The most distinctive residue of this site is a serine at the head of a helix, in the DSL motif where acyl carrier proteins bear their phosphopantetheine arm. The target is an acyl carrier protein from Alphaproteobacteria, and the binder is a helical minibinder of 94 residues. All structures and binding effects described here are computed, and none has been measured.

Target sequence: MTTDPNRLLAALHEAVAEVNLSLPPERQIATDPDAVLYGEGSPLDSLGLVNFVMAAEQHVGDATGLDIVLASEAAMSRKRSPYRSLRSLADYAAECAAGAQQA

Starting binder: SKKAQREFEKILFLYMYQVSRKVSMAVKNHATLEELIKIAGEFGDLKKEFIADLEKLAAAVGDPDAESMVKSRISLFEDMIKKGKEQLVEIAKQ

A model of the two together, with the target as the first chain:
């Protein structure tokens, strides 16, 4: 339940809604789960990604009851970036949640 | 180069995240004035580590624009620290 990527994607969409409230339309995060979140063609810069990941961690934590860290050297070292899209980030969050439950 | 810029950006992101996380935890934990002063000092330690990591990367990549990339990223991180310190002051007023 708590490691279901679709539930975590829903939590990420809540984070998008929260962050977009403070952004002008041209800087807003796309809701399409497969759109580029961070990278070429995305309106997010590094500060924007930090703000979003902080919100995402809060919403994912609320949804799972776990203290999940999404911004780490482990995440940054992955061959495929988890920050590429909301879907890749939701899949990564589910992976982190599954590992945390086994501890 | 674009590769070098991406590596500098990764380092900047991780350090800015640490500042943001320390402030968030101070709010959640209802940090005392003594704890807030300690956190502000930790921003100084983070800056030293950040500069060291940037200089190590600059030496490794050998990019002719590396000095400019280092200076601009230090300026961005200093702005993040300033914002973080302002947030700590707001917590202390409560």
């Amino acid at each position: 339940m708590t490691t279901d990527p679709n539930r975590l994607l829903a939590a990420l969409h809540e984070a998008v809604a929260e962050v977009n409230l403070s952004l002008p339309p041209e800087r807003q995060i796309a809701t399409d789960p497969d759109a580029v979140l961070y990278g070429e063609g995305s309106p997010l810069d590094s500060l924007g990604l930090v703000n979003f990941v902080m919100a995402a961690e809060q919403h994912v934590g609320d949804a799972t009851g776990l203290d999940i860290v999404l911004a780490s050297e482990a995440a940054m070292s992955r061959k495929r970036s988890p920050y590429r899209s909301l879907r890749s980030l939701a899949d990564y969050a589910a992976e982190c949640a599954a590992g945390a439950q086994q501890a | 180069s674009k590769k070098a810029q991406r590596e500098f950006e990764k380092i900047l992101f991780l350090y800015m995240y640490q500042v943001s996380r320390k402030v968030s935890m101070a709010v959640k934990n209802h940090a005392t004035l003594e704890e807030l002063i300690k956190i502000a000092g930790e921003f100084g330690d983070l800056k030293k580590e950040f500069i060291a990591d940037l200089e190590k990367l600059a030496a490794a990549v050998g990019d002719p624009d590396a000095e400019s990339m280092v200076k601009s990223r230090i300026s961005l991180f200093e702005d993040m620290i300033k914002k973080g310190k302002e947030q700590l002051v707001e917590i202390a007023k409560q």

The serine is the target's S46, and it forms a hydrogen bond with E9 on the binder's first helix. Along that helix, K10 rests on target M76, L14 lies against target S72 and M76, and F13 sits among target L49, V50, A71, M76 and Y83. Further on, binder M16 covers target S46 and L47, Y17 meets target M54 and A71 and hydrogen bonds to E57, and S20 lies against target M54. From the binder's third helix, M80 reaches target L47. Every swap is in the binder and is judged against the running best, initially this starting design.

E9->Y is predicted to diminish binding. The glutamate hydrogen bonds to target S46, whereas the tyrosine variant cannot be placed reliably on the target. A bulky ring may be a poor substitute for a carboxylate beside the serine.

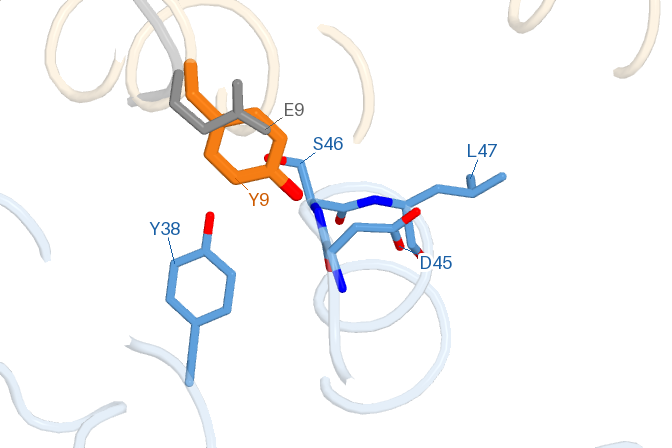
E9->Y laid onto the earlier pose, with the old side chain in gray, the new one in orange and target Y38, D45, S46 and L47 in blue. Throughout, dashed lines are the polar contacts of just the one model drawn; only those that persist from model to model count as bonds in the text.

The swap K10->L is also expected to diminish binding. Lysine leans on target M76, presumably through its hydrocarbon stem, and with leucine no dependable binding arrangement emerges. Making this position more hydrophobic is apparently not enough by itself.

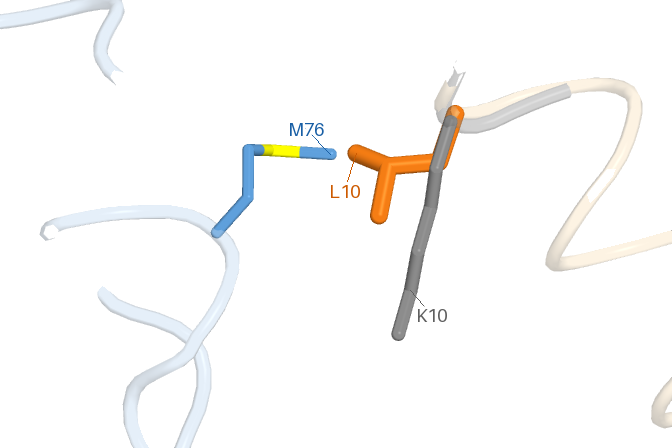
K10->L laid onto the earlier pose, beside target M76.

K10->M is predicted to boost binding greatly, and this variant becomes the running best. Methionine keeps the contact with target M76 and extends it to Y38 and Y83. Elsewhere, binder K2 gains a salt bridge to target E40, E9 adds a backbone hydrogen bond with target S46, and L12 settles against that serine. Methionine probably suits this aromatic patch because it is flexible and unbranched like lysine but uncharged, and reaches further than leucine.

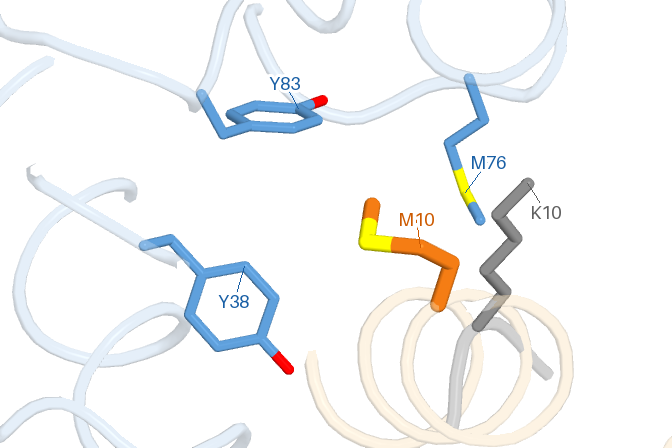
K10->M among target Y38, M76 and Y83.

With M10 carried forward, S20->E is predicted to diminish binding sharply. In the running best, the serine only grazes target V50 and M54. Glutamate finds no lasting partner, and the binder shifts to another pose, plausibly because a larger, charged group fits poorly beside these nonpolar residues.

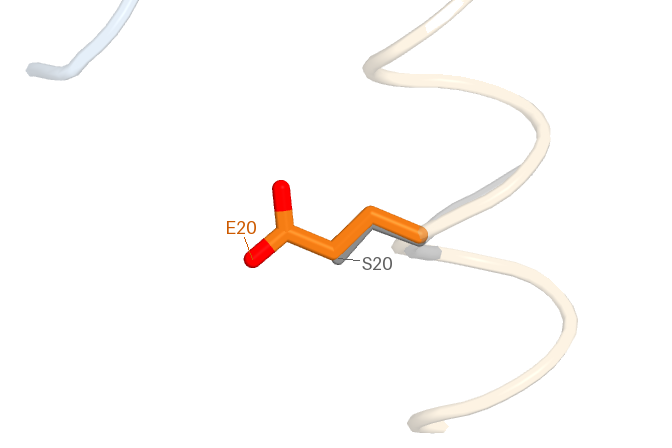
S20->E, with the old binder laid onto the new pose and no target residue near enough to draw.

A turn further along the first helix, S24->I diminishes predicted binding. Isoleucine turns the serine's glancing contact with target M54 into real packing. That local gain does not explain the result, and serine stays.

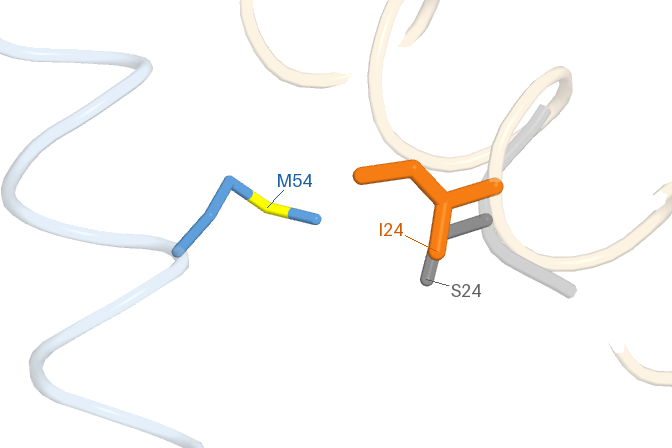
S24->I beside target M54.

E9->S is expected to diminish binding greatly. The glutamate's hydrogen bonds with target S46 disappear, and the binder sits differently, with the new serine just brushing target M76. Although serine can hydrogen bond, it lacks the reach and charge that may hold the original arrangement.

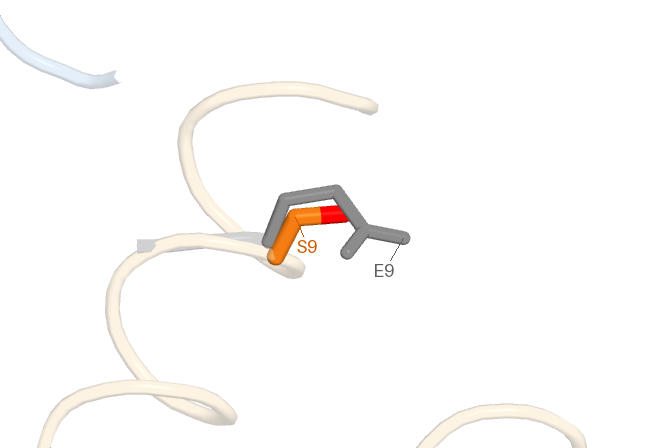
E9->S, with the old binder laid onto the new pose and no target residue within drawing range.

For I11->Y, the prediction is strongly diminished binding. The isoleucine lies at the margin of the interface, hardly meeting target M76, yet the tyrosine variant has no reliable pose. So faint a contact does not account for so large a loss.

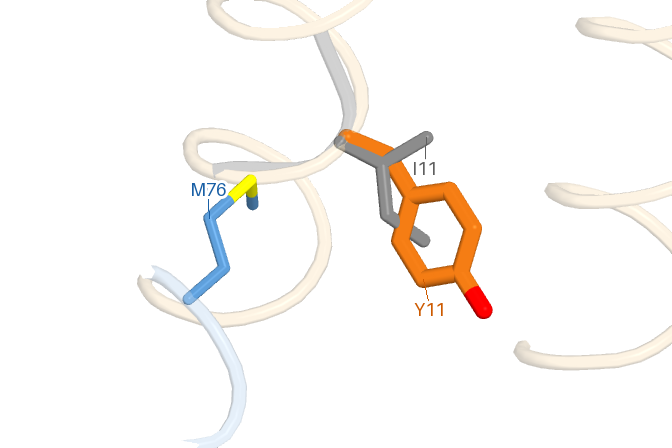
I11->Y laid onto the earlier pose, near target M76.

M16->Q is predicted to diminish binding by a wide margin. Methionine spans target S46, L47 and V50, while glutamine leaves the binder's placement uncertain. The side chains are similar in length, which suggests that the trouble is a polar amide on a largely nonpolar surface.

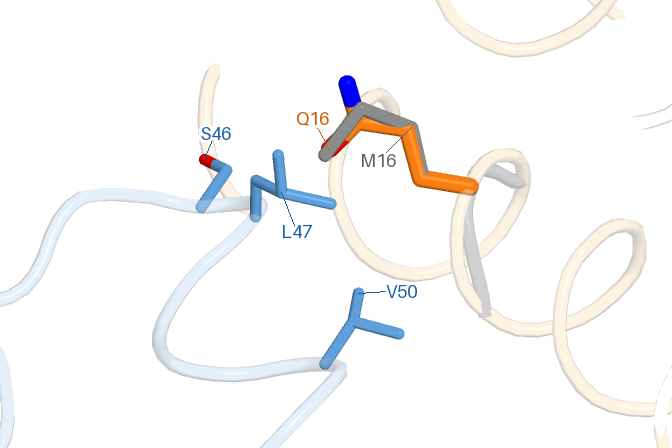
M16->Q laid onto the earlier pose, with target S46, L47 and V50.

L12->V greatly diminishes modelled binding. Leucine rests against target S46, which the shorter valine scarcely reaches. Binder E9 also loses a hydrogen bond to that serine, and binder M16 loses its packing on target S46 and V50. Leucine may therefore help seat its neighbours as well as making its own contact.

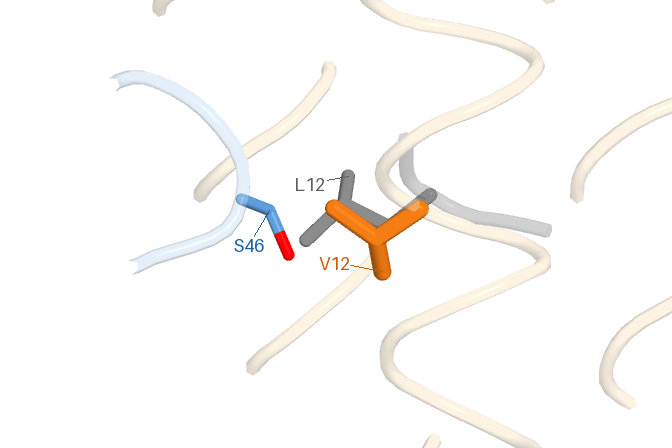
L12->V beside target S46.

With E9->L, binding is predicted to diminish steeply. Leucine's side chain cannot hydrogen bond, the links to target S46 are gone, and in the altered pose it merely skims target E73. Hydrophobic bulk seems unable to replace the glutamate's polar interaction.

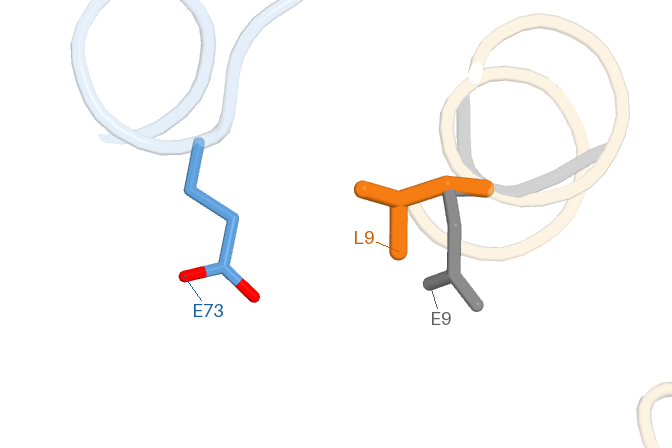
E9->L near target E73, with the old binder laid onto the new pose.

On the binder's third helix, K83->Y is expected to diminish binding severely. The lysine makes only a passing contact with target L47, and the variant has no trustworthy placement. The contacts leave the cause open.

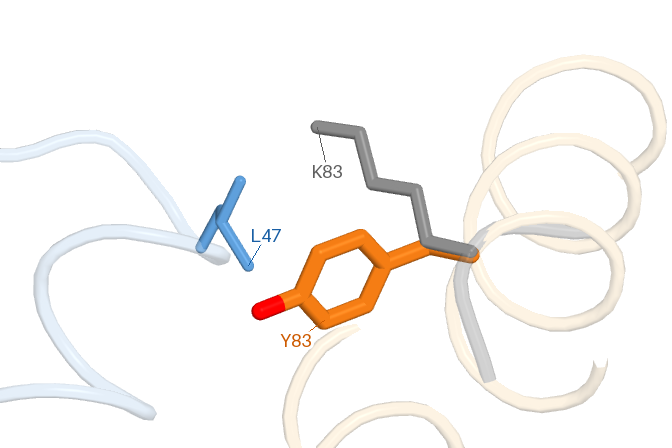
Binder K83->Y laid onto the earlier pose, near target L47.

L12->R is predicted to diminish binding heavily. Where leucine fits against target S46, arginine brings a long, charged side chain, and no convincing complex results. Either its size or its charge could disturb the arrangement around the serine.

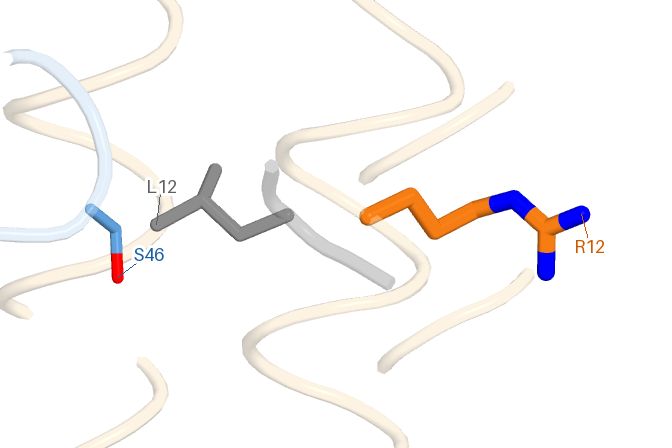
L12->R with target S46.

Computed binding is also much diminished by L12->F. Phenylalanine keeps the position hydrophobic, but the leucine's packing on target S46 gives way to an uncertain pose. Taken with valine and arginine, this suggests that leucine's particular size and shape matter here.

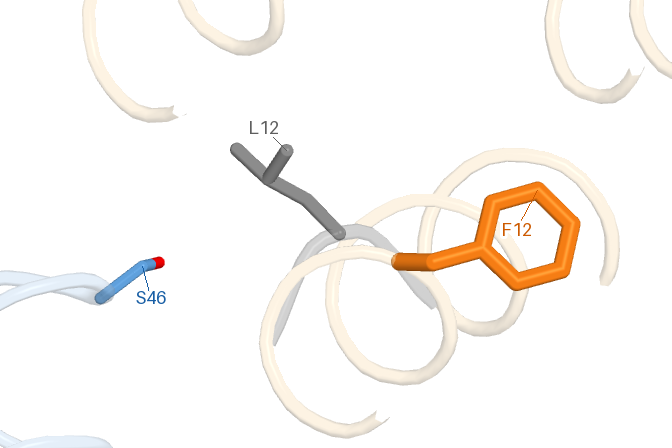
L12->F next to target S46.

S20->V is predicted to diminish binding greatly. Serine sits just within reach of target V50 and M54, and with valine the binder has no well-defined position. Since valine is nonpolar, charge cannot be the whole problem at this position. Both it and glutamate may simply be too large.

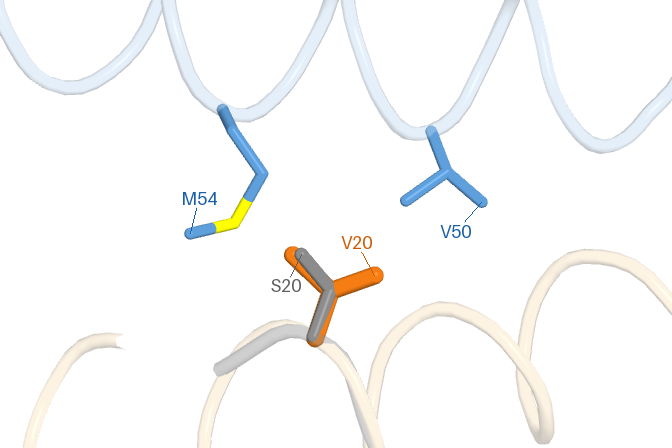
S20->V laid onto the earlier pose, facing target V50 and M54.

The swap L14->V is expected to diminish binding. Leucine lies on target S72 and M76, while valine retains only M76. Binder M16 and Y17 also lose their packing against target V50, so a shorter side chain here may loosen the seating of the helix.

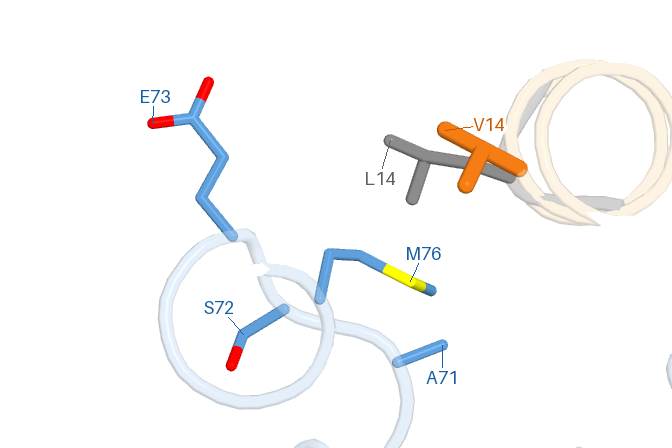
L14->V with target A71, S72, E73 and M76.

S20->A diminishes predicted binding, though less than glutamate or valine does. Alanine grazes target V50 and M54 as serine does, and binder L14 gains packing on target E73. The milder loss fits a preference for small residues, but the contacts do not show why serine does better.

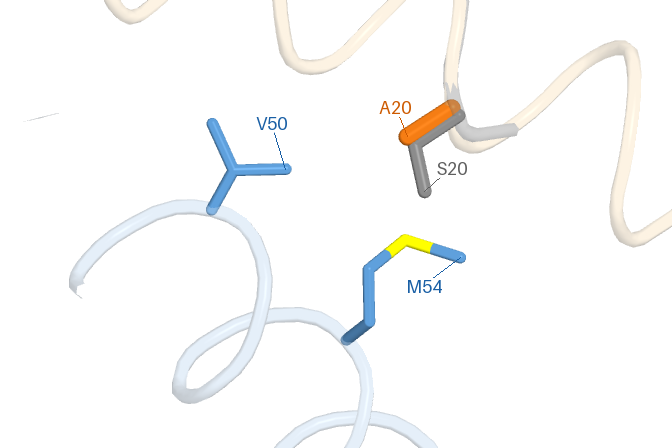
S20->A facing target V50 and M54.

E9->Q is predicted to diminish binding strongly. The hydrogen bonds with target S46 are lost, and the repositioned binder brings glutamine only faintly against target M76. Glutamine nearly matches glutamate in shape, which points to the carboxylate itself as the important feature.

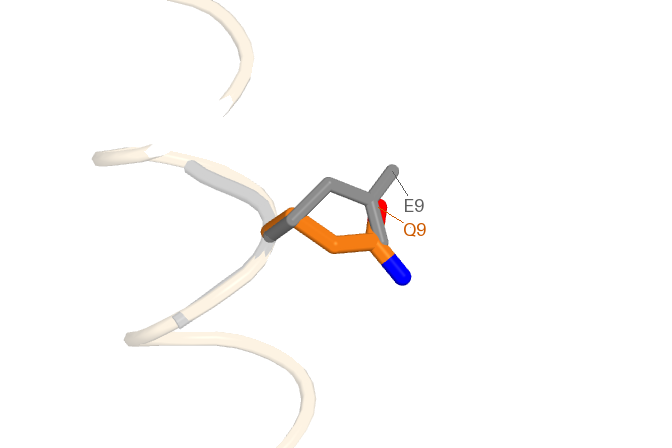
E9->Q, with the old binder laid onto the new pose and no target residue close enough to show.

For E9->H, modelled binding is again greatly diminished. The binder adopts another pose, with histidine lightly brushing target E73 and M76 instead of bonding to S46. Like the other replacements for E9, histidine lacks the negative charge that probably favors that interaction.

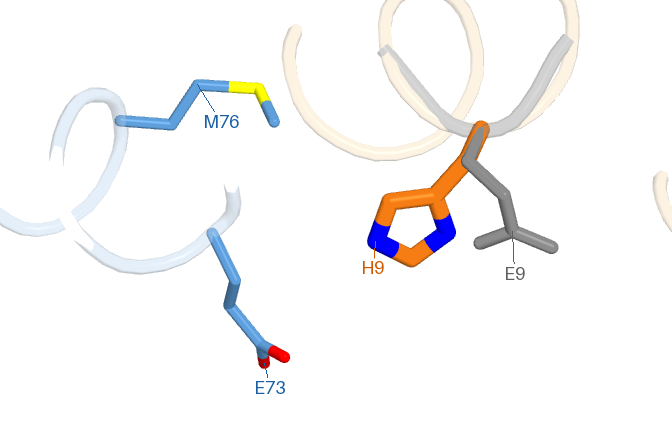
E9->H near target E73 and M76, with the old binder laid onto the new pose.

L14->Y is predicted to boost binding, and the variant becomes the running best. Tyrosine keeps leucine's contacts with target S72 and M76 and adds packing on E73. Its broad ring probably covers more of this surface, in keeping with the loss seen for the smaller valine.

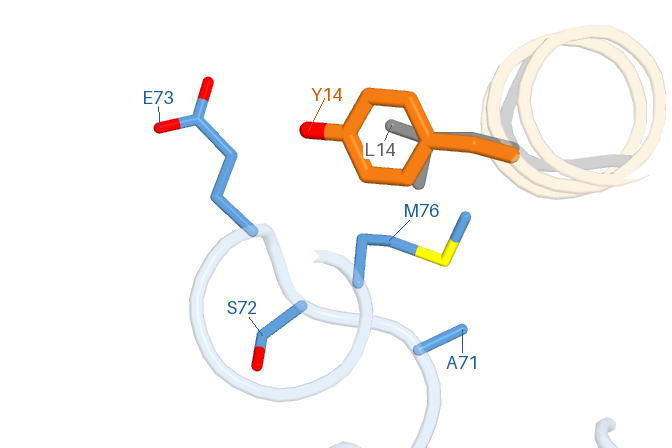
L14->Y with target A71, S72, E73 and M76.

The best design overall is K10->M + L14->Y, which is predicted to bind far better than the start and has a confidently modelled interface.

Final binder: SKKAQREFEMILFYYMYQVSRKVSMAVKNHATLEELIKIAGEFGDLKKEFIADLEKLAAAVGDPDAESMVKSRISLFEDMIKKGKEQLVEIAKQ

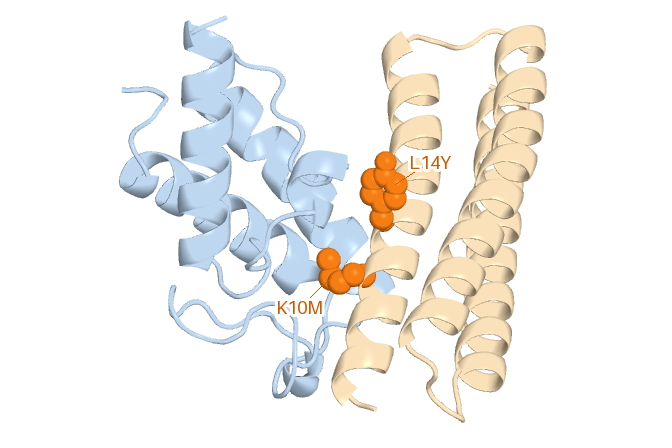
The whole final complex, with the target in pale blue, the binder in pale orange and the side chains from K10->M + L14->Y as orange spheres.

Against this target, the predictions favor a helix with a nonpolar face and well-placed polar anchors. At its centre, binder F13 lies among target L49, V50, V53, A71, M76 and Y83, while binder Y17 covers target V53, M54 and A71 and hydrogen bonds to E57. Binder K2 and R21 form salt bridges with target E40 and E57 respectively, and binder M80 rests on target L47. None of these binder positions is varied, so their value is inferred from contacts alone.

Around target S46, the predictions favor a binder with glutamate at position 9 for hydrogen bonding, leucine at 12 for fit and methionine at 16 for nonpolar packing. Around target M76, they favor a long, flexible, uncharged methionine at binder position 10 and a broad tyrosine at 14. Binder position 20 does best as a small serine.

They weigh against losing the binder's carboxylate at 9, placing leucine at 10, resizing 12, shortening 14, putting a polar amide at 16 or enlarging 20. They also discourage tyrosine at the binder's marginal positions 11 and 83 and isoleucine at 24, where even added packing comes with weaker predicted binding.